# Fitting a nanobody to an Asp23/Gls24 family protein

How does a binder grip a surface that is largely charged and polar? Such side chains are already well served by water, so burying them pays only when shape and chemistry match closely. That was the problem at this site, a patchwork of helices, strands and loops on an Asp23/Gls24 family envelope stress response protein from Lacticaseibacillus.

The target sequence: MTEHNLHFDDHVLEKIVALTAQEIPGVYRLEGNLITNVADKLRKTPNQTKGVAIDMPDDDHVQVTLDAILHYGQAAQDVFAEVTEAITERVLELTGLTVDKIDMTVKDMLTDAEIAEQENKDRDQTDAKADPKAEKTAPAMA

The starting binder, a 114-residue nanobody: QVQLQESGGGLVQAGGSLRLSCAASGSISSRSIMGWYRQAPGKQREFVAISVGDYTNPAGSVKGRFTISRDNAKNTVYLQMNSLEPEDTAVYYCNVRQKGREYWGQGTQVTVSA

Predicted structure:
């Protein structure tokens, strides 16, 4: 028998979890992935893994903590069930690891009007885009 | 998977009107964020209007002249442009954001002559 070991940094798991959670329709975004007015002036790239914490109690198991901002109106327990199922399936598929705990904190629930206002703040400001070295990927605007 | 197709652009005289359409194919969530952007020659792409559910929010520069609307049955977002000025000349792009992903159309040219 030849021994082979595959290990994953927490950052890899954080990325898988963050991307998967944001695919769930009731999830607006994870906390820390919001663009602020200060960040826009500095042209900071959103941190895709903020709002996710990973703990690995052993080599085969993963525990996930999430801070999420949801759309107002859908029952949070239903969103949580969808998030849990998707994360568990995707982590197993991509890594072979078992997710045995998911804790999700709902940091806010935003109405359509609040989301529109937040999106205007995130996308507004030509002077925030005056830096010629900043990455400008209009197709990737969020 | 979402594909966007803009239509309705063209040449119009100042003071005229145009209506842009953006038809989305594929699965569109009722929670999707849909919008219009434009890019004039030599300028950066700028926000024009956004629709979130039943809420709409035009950019200040076009408030009162442009109106965004959405037909959920047709998966289509519209931009009604009135009182057009030569400064409105640009390529107009449709944008949809849902499920952590963002999609852009290929754009439609709007040219406003004096």
């Amino acid at each position: 028998m030849t021994e082979h070991n595959l290990h994953f940094d927490d950052h890899v798991l954080e990325k898988i979890v963050a991307l998967t959670a944001q695919e769930i329709p009731g999830v607006y975004r994870l906390e820390g992935n919001l663009i602020t007015n200060v960040a826009d002036k500095l042209r900071k790239t959103p941190n895709q893994t903020k709002g996710v914490a990973i703990d690995m109690p052993d080599d085969d198991h993963v525990q996930v903590t999430l801070d999420a901002i949801l759309h107002y109106g859908q029952a949070a327990q239903d969103v949580f069930a969808e998030v849990t199922e998707a994360i568990t399936e995707r982590v197993l598929e991509l890594t072979g690891l078992t997710v045995d705990k998911i804790d999700m904190t709902v940091k806010d629930m935003l109405t359509d009007a609040e989301i529109a206002e937040q999106e205007n703040k995130d996308r507004d400001q030509t002077d925030a885009k005056a830096d010629p070295k900043a990455e400008k990927t209009a197709p990737a605007m969020a | 998977q979402v594909q966007l197709q803009e239509s309705g652009g063209g040449l119009v005289q100042a003071g005229g009107s145009l209506r842009l359409s953006c038809a989305a194919s594929g699965s569109i969530s009722s929670r999707s964020i849909m919008g219009w952007y434009r890019q004039a020659p030599g300028k950066q792409r700028e926000f024009v209007a956004i629709s979130v559910g039943d809420y709409t929010n035009p950019a200040g520069s076009v408030k009162g002249r442009f109106t965004i609307s959405r037909d959920n049955a047709k998966n289509t977002v519209y931009l009604q442009m009135n009182s057009l000025e030569p400064e409105d000349t640009a390529v107009y792009y449709c944008n949809v954001r849902q499920k952590g992903r963002e999609y852009w159309g290929q754009g439609t040219q709007v040219t406003v002559s004096a």

All structures and outcomes here are predictions from a structural model, plausible but unverified by experiment. Residues are numbered sequentially along each chain, without an antibody numbering scheme. Every change was made in the binder, and each mutant was compared with the reference, meaning the best design up to that point.

## 1. p.Lys99Phe

In the binder's CDR3, Lys99 rested against target Glu23. Per the model, phenylalanine here probably left affinity about the same, so the starting design remained the reference. The ring reached target Pro25 as well as Glu23, and the pose shifted. Apparently the added nonpolar contact only matched what lysine had offered.

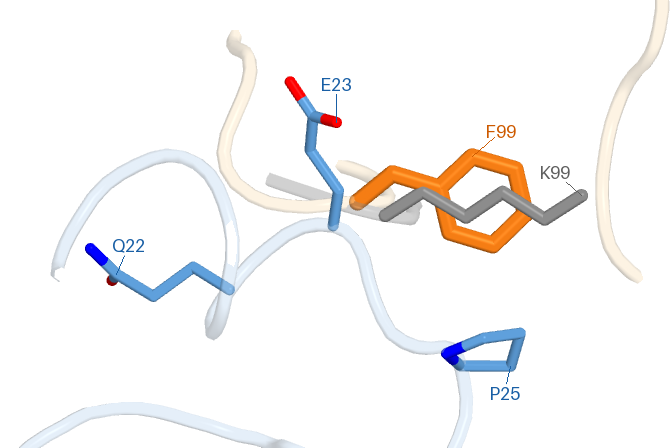
The site of p.Lys99Phe, with the old side chain gray, the new one orange, and target Gln22, Glu23 and Pro25 blue. Throughout, dashed lines are the polar contacts of just the one model drawn; the text goes by what most predictions agree on, which may be fewer bonds.

## 2. p.Glu102Lys

Further along CDR3, Glu102 formed a salt bridge with target Arg123. With lysine in its place, recognition was predicted to deteriorate, and the change was dropped. No reliable binding pose emerged. Most likely, reversing the charge had turned attraction into repulsion.

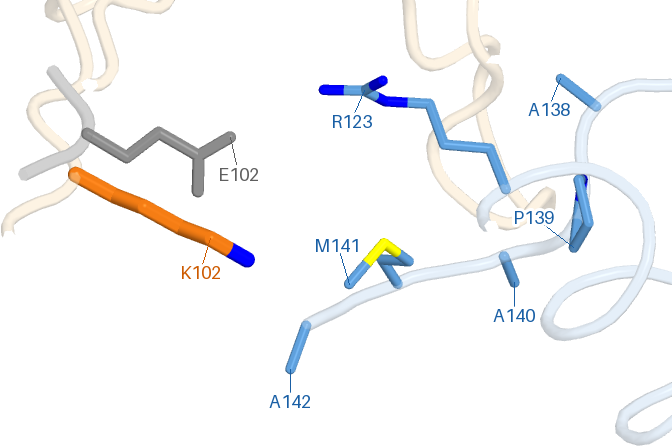
The p.Glu102Lys change beside target Arg123 and the loop from Ala138 to Ala142.

## 3. p.Glu102Arg

The same partner of target Arg123 next became arginine. Edited this way, the binder was expected to bind less strongly, and Glu102 stayed. The model again could not place the binder with confidence. Two different cations had fared alike, suggesting that charge was the trouble.

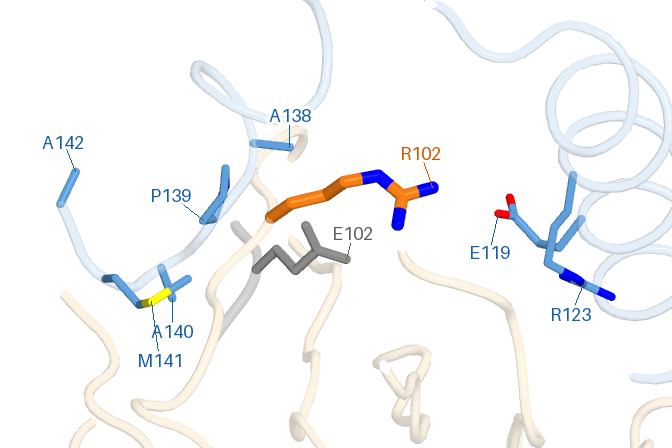
The p.Glu102Arg change with target Glu119, Arg123 and Ala138 to Ala142.

## 4. p.Arg31Tyr/p.Ile50Val/p.Lys99Phe

Three changes came together: Arg31 in CDR1 had touched target His71, Ile50 in CDR2 had touched target Glu119, and Lys99 had touched target Glu23. As a result of the trio, predicted affinity increased, and this mutant became the reference.

In the shifted pose, Tyr31 lay against target Pro25, Gly26 and His71 and hydrogen-bonded to Gln74, a setting suited to a flat ring with a polar tip. Val50 met target Ala116, Phe99 met Glu23 and Pro25, and the binder's Phe47 gained contact with target Arg123. Phe99 alone had made little difference, so the gain probably involved the other changes, though neither was tested separately.

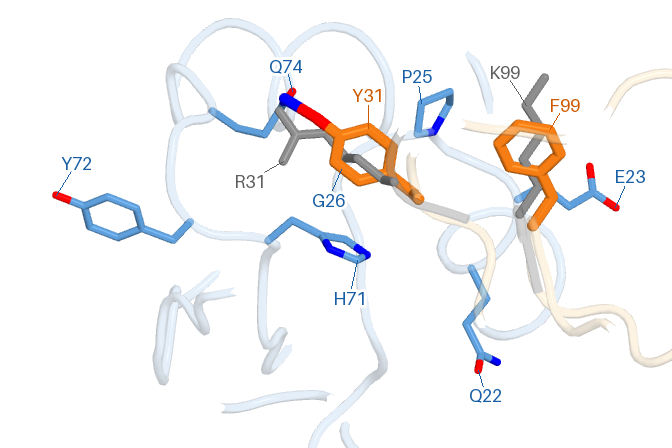
The p.Arg31Tyr and p.Lys99Phe changes among target Glu23, Pro25, Gly26, His71 and Gln74.

## 5. p.Ser29Asp

Ser29, in CDR1, had no consistent contact with the target. The model indicated that aspartate probably did little to affinity, and the reference stood. Although the pose moved, Asp29 found no lasting partner either, so its charge presumably faced water.

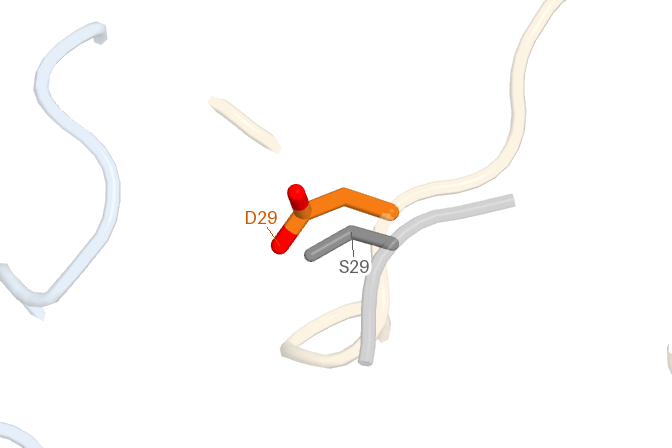
The p.Ser29Asp change, with no target residue near enough to draw.

## 6. p.Val52Phe

Val52, in CDR2, nestled against Asp112, Ile115 and Ala116 on a target helix. Should it become phenylalanine, the prediction ran, recognition would deteriorate sharply. The mutant had no dependable pose and was set aside. A rigid ring was probably too bulky for a space that valine already filled.

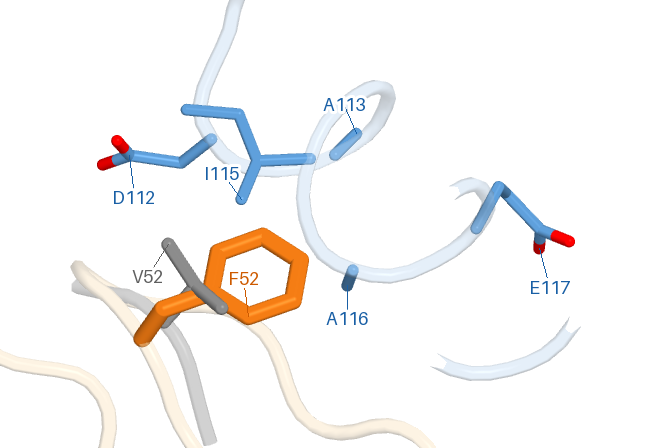
The p.Val52Phe mutant laid onto the reference pose, beside target Asp112, Ile115 and Ala116.

## 7. p.Ile33His/p.Asn57Thr/p.Arg97Lys

Ile33, in CDR1, packed against target Tyr28, Ile115 and Glu119. Asn57, in CDR2, touched target Asn120 and hydrogen-bonded to Glu117. Arg97, in CDR3, formed a salt bridge with target Glu119 while lying near the like charges of Arg29 and Arg123.

With all three replaced, the binder was predicted to bind far less strongly, and none of the changes was kept. No convincing pose remained. Nonpolar packing, a hydrogen bond and salt-bridge geometry could each have suffered, and this mutant could not separate them.

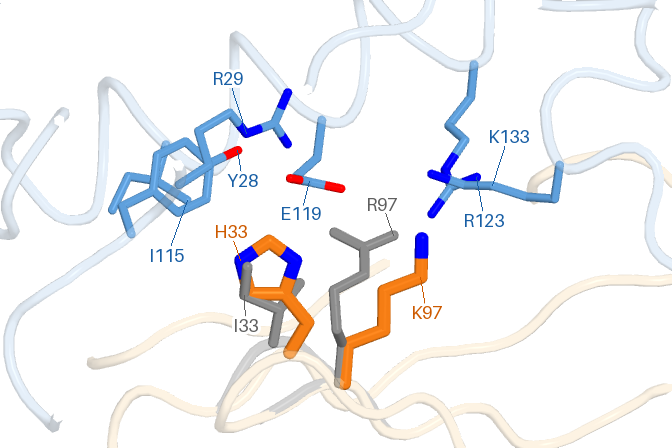
The p.Ile33His and p.Arg97Lys changes laid onto the reference pose, near target Tyr28, Arg29, Ile115, Glu119 and Arg123.

## 8. p.Thr56Ser

Thr56, in CDR2, made no steady contact with the target. When it became serine, computed affinity increased, making this the new reference. The pose shifted, but Ser56 also stayed clear of the target, so the contacts did not explain the gain. Losing a methyl group may have let the loop settle differently.

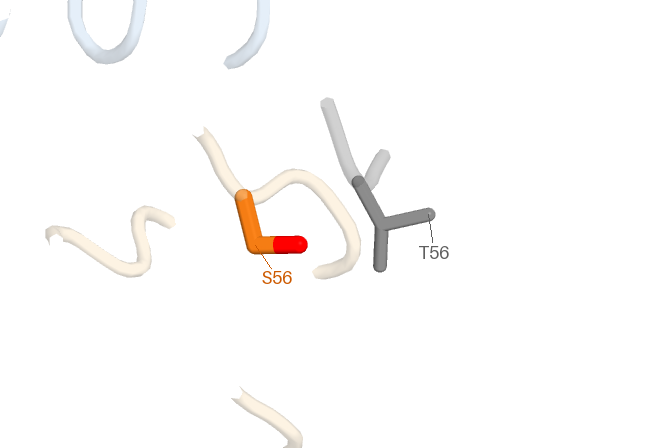
The p.Thr56Ser change, with no target residue within drawing range.

## 9. p.Gly100Ser

Gly100, in CDR3, made a backbone-to-backbone hydrogen bond with target Gln22. Per the model, serine here probably lowered affinity a great deal, and glycine was retained. Ser100 merely leaned on Gln22, the pose moved, and the binder's Val50 lost target Ala116. Glycine's lack of a side chain had likely allowed the close approach that the hydrogen bond required.

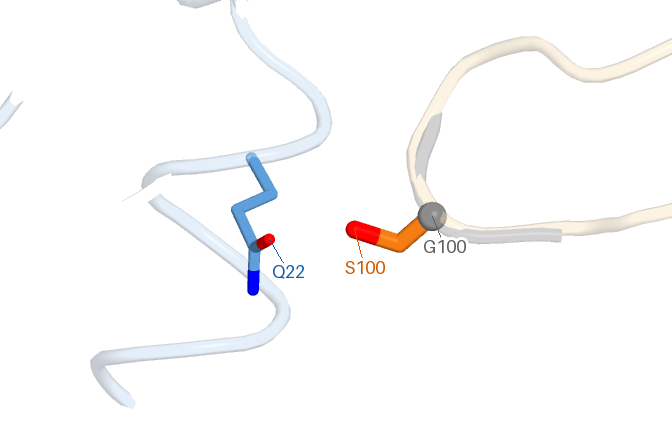
The p.Gly100Ser change at target Gln22, with the old binder laid onto the new pose.

## 10. p.Phe99Arg

Phe99 lay across target Glu23 and Pro25. Were arginine put there, recognition was expected to continue essentially unaltered, so Phe99 stayed. Arg99 touched the same pair, while the binder's Tyr31 lost its packing against target Gln74. Lysine, phenylalanine and arginine all offer some hydrocarbon surface, which perhaps mattered more here than charge.

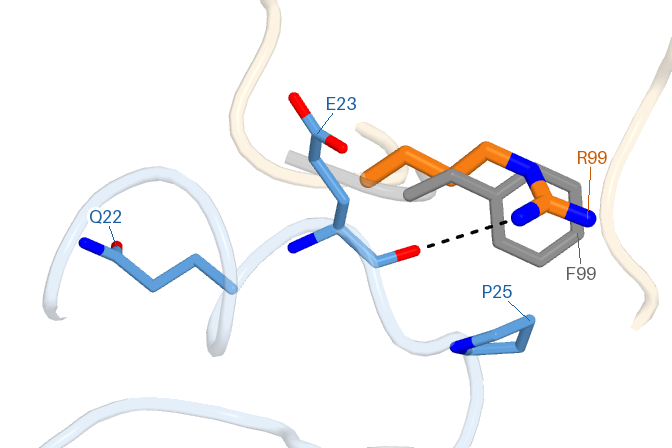
The p.Phe99Arg change beside target Gln22, Glu23 and Pro25.

## 11. p.Arg101Trp

Arg101, in CDR3, had begun in a salt bridge with target Glu23 but by now only grazed it. Given tryptophan there, the binder was predicted to bind much less strongly, and the reference held. Trp101 also just brushed Glu23, in a shifted pose. Such slight contacts did not account for the loss; weaker electrostatic attraction or a disturbed loop might have.

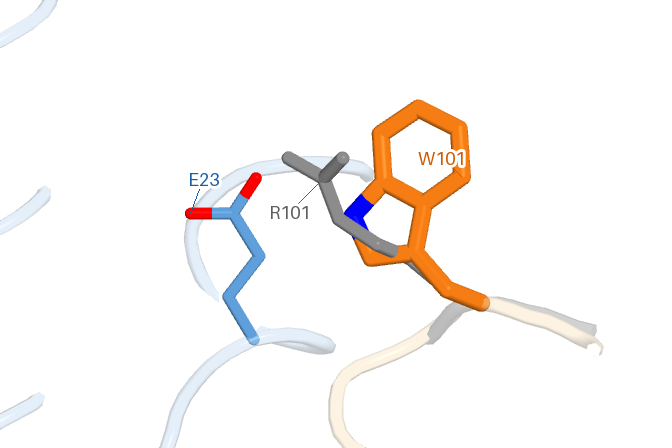
The p.Arg101Trp change near target Glu23.

## 12. p.Tyr55Arg

Tyr55, in CDR2, sat on target Asp112 and Ala113. As a result of the change to arginine, modelled affinity decreased, and the mutant was discarded. The pose shifted, and Arg55 touched the same residues without forming a salt bridge to Asp112. A long, charged side chain may have paid for shedding water and gained little in return.

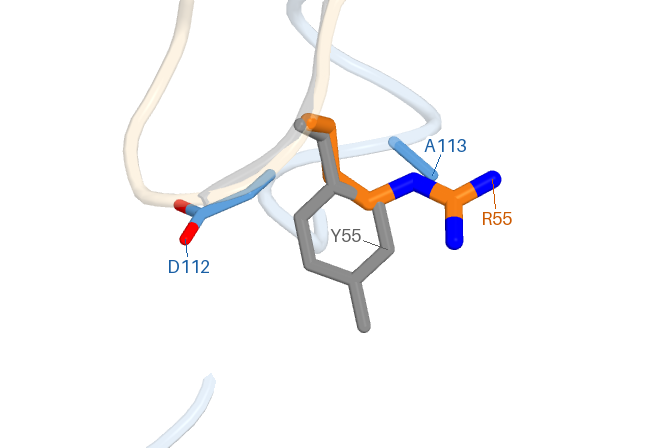
The p.Tyr55Arg change at target Asp112 and Ala113, with the old binder laid onto the new pose.

## 13. p.Pro58Val

Pro58, in CDR2, hydrogen-bonded through its backbone to target Asn120. According to the model, valine probably boosted affinity, and this mutant took over as the reference. Val58 kept that bond, while the binder's Asn57 lost contact with target Ala116. The contacts thus offered no clear reason, although removing proline's ring may have relaxed the backbone.

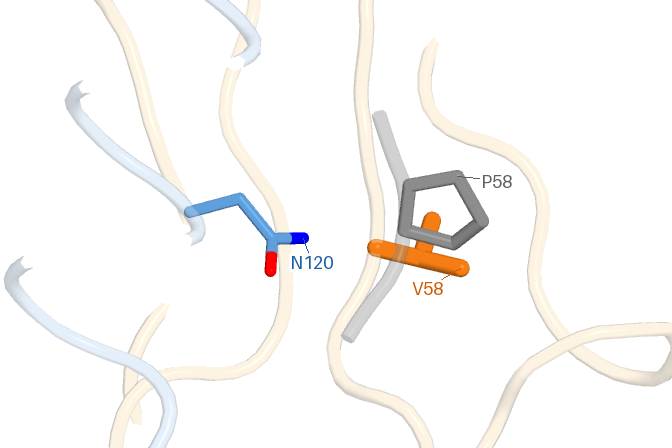
The p.Pro58Val change next to target Asn120.

## 14. p.Ile33Thr

Ile33, the CDR1 residue resting on target Tyr28, Ile115 and Glu119, was now changed alone. With threonine there, recognition was predicted to deteriorate severely, so isoleucine stayed. The model found no trustworthy pose. Smaller and more polar, threonine probably left a nonpolar patch poorly covered. Histidine's polarity could likewise have contributed to the loss in mutant 7.

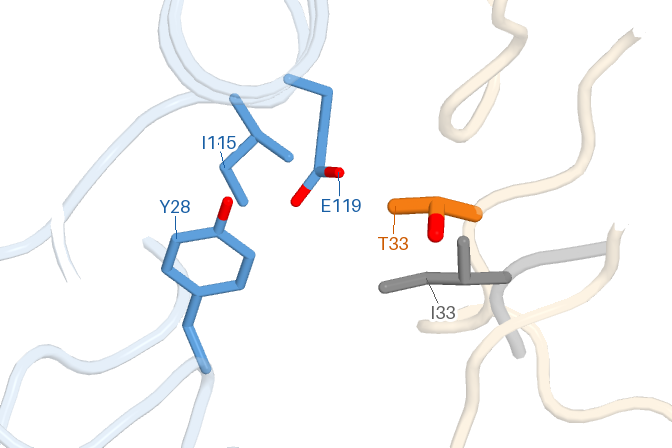
The p.Ile33Thr change facing target Tyr28, Ile115 and Glu119.

## 15. p.Gly53Ala

Gly53, in CDR2, only skimmed target Asp112. If it became alanine, the binder was expected to bind far less strongly, and the change was rejected. Ala53 did pack against Asp112, but more contact need not mean a better fit. The methyl group may have crowded the carboxylate, or the turn may have needed backbone angles that favor glycine.

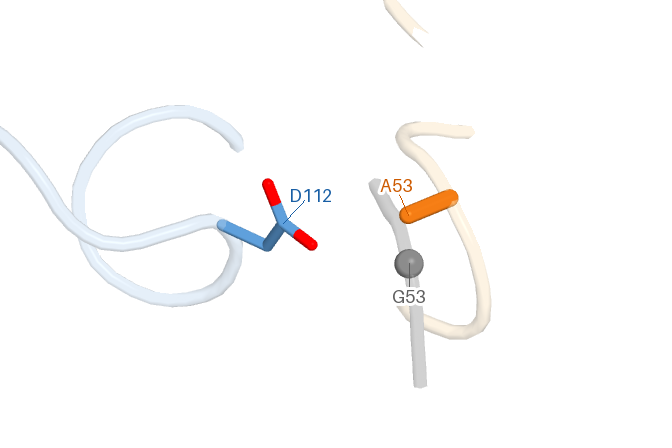
The p.Gly53Ala change beside target Asp112.

## 16. p.Tyr55Ala

Tyr55, still resting on target Asp112 and Ala113, was cut back to alanine. As a result, predicted affinity increased, and the mutant became the reference. Ala55 kept both contacts. As the pose shifted, the binder's Asn57 regained target Ala116, and its framework Gly60 made a backbone hydrogen bond with target Thr126. Unlike tyrosine or arginine, a small side chain seemingly let the binder seat more closely along the helix.

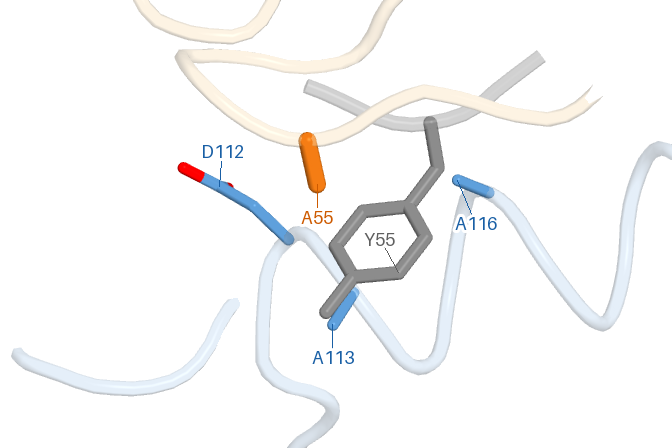
The p.Tyr55Ala change against target Asp112, Ala113 and Ala116.

## 17. p.Val52Ile

Val52, against target Asp112, Ile115 and Ala116, was lengthened by one carbon. Per the model, isoleucine probably did not appreciably alter affinity, and valine was kept. Ile52 touched the same three residues. The space apparently tolerated a slightly larger branched side chain, though it had not tolerated phenylalanine.

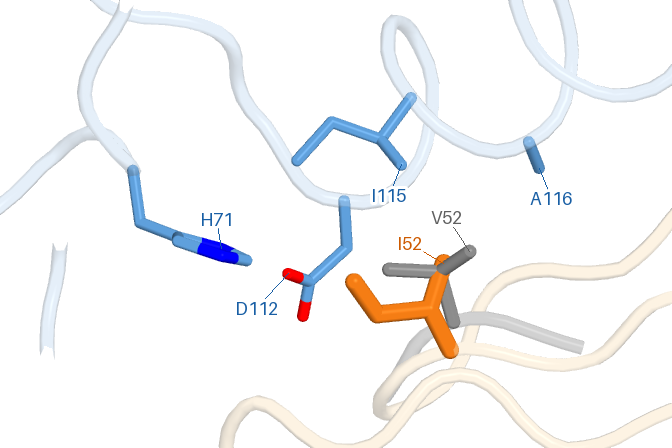
The p.Val52Ile change among target His71, Asp112, Ile115 and Ala116.

## What this target wants

The best design was mutant 16, carrying p.Arg31Tyr/p.Ile50Val/p.Tyr55Ala/p.Thr56Ser/p.Pro58Val/p.Lys99Phe. It was predicted to bind far better than the start, with a confidently modelled interface.

Its sequence: QVQLQESGGGLVQAGGSLRLSCAASGSISSYSIMGWYRQAPGKQREFVAVSVGDASNVAGSVKGRFTISRDNAKNTVYLQMNSLEPEDTAVYYCNVRQFGREYWGQGTQVTVSA

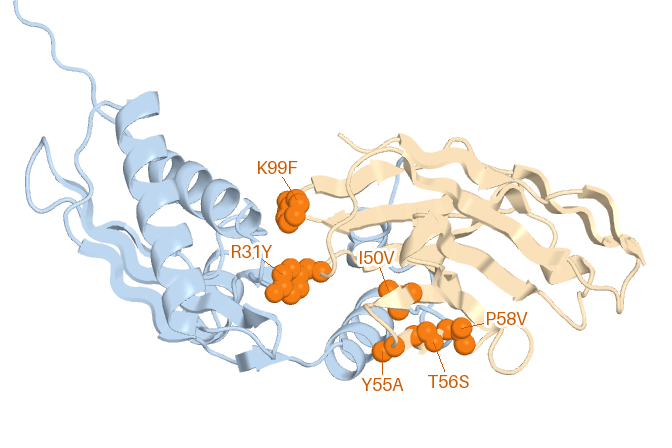
The final complex, with the target pale blue, the binder pale orange, and side chains differing from the start as orange spheres.

The predictions favored compact, nonpolar side chains against the target helix bearing Asp112, Ile115, Ala116 and Glu119: isoleucine at binder position 33, valine or isoleucine at 52, and alanine at 55. Val50 joined this patch, and Tyr31 covered target Pro25, Gly26 and His71, though their individual worth remained unresolved. Position 99 accepted either an aromatic or a long basic side chain.

Polar contacts surrounded that core. The binder's Arg97 paired with target Glu119, Asn57 and Val58 hydrogen-bonded to Asn120, and Gly100 to Gln22. The framework took part too, with Tyr37 and Phe47 on target Arg123, and Gly60 and Ser61 bonding to Thr126. Serine at 56 and valine at 58 were favored for reasons the contacts left unclear.

The predictions also favored keeping glycine at 53 and 100, arginine at 101 and glutamate at 102, although the last two were not among the final design's main contacts. They argued against a positive charge at 102, a polar residue at 33, a bulky ring at 52 or 101, and arginine at 55.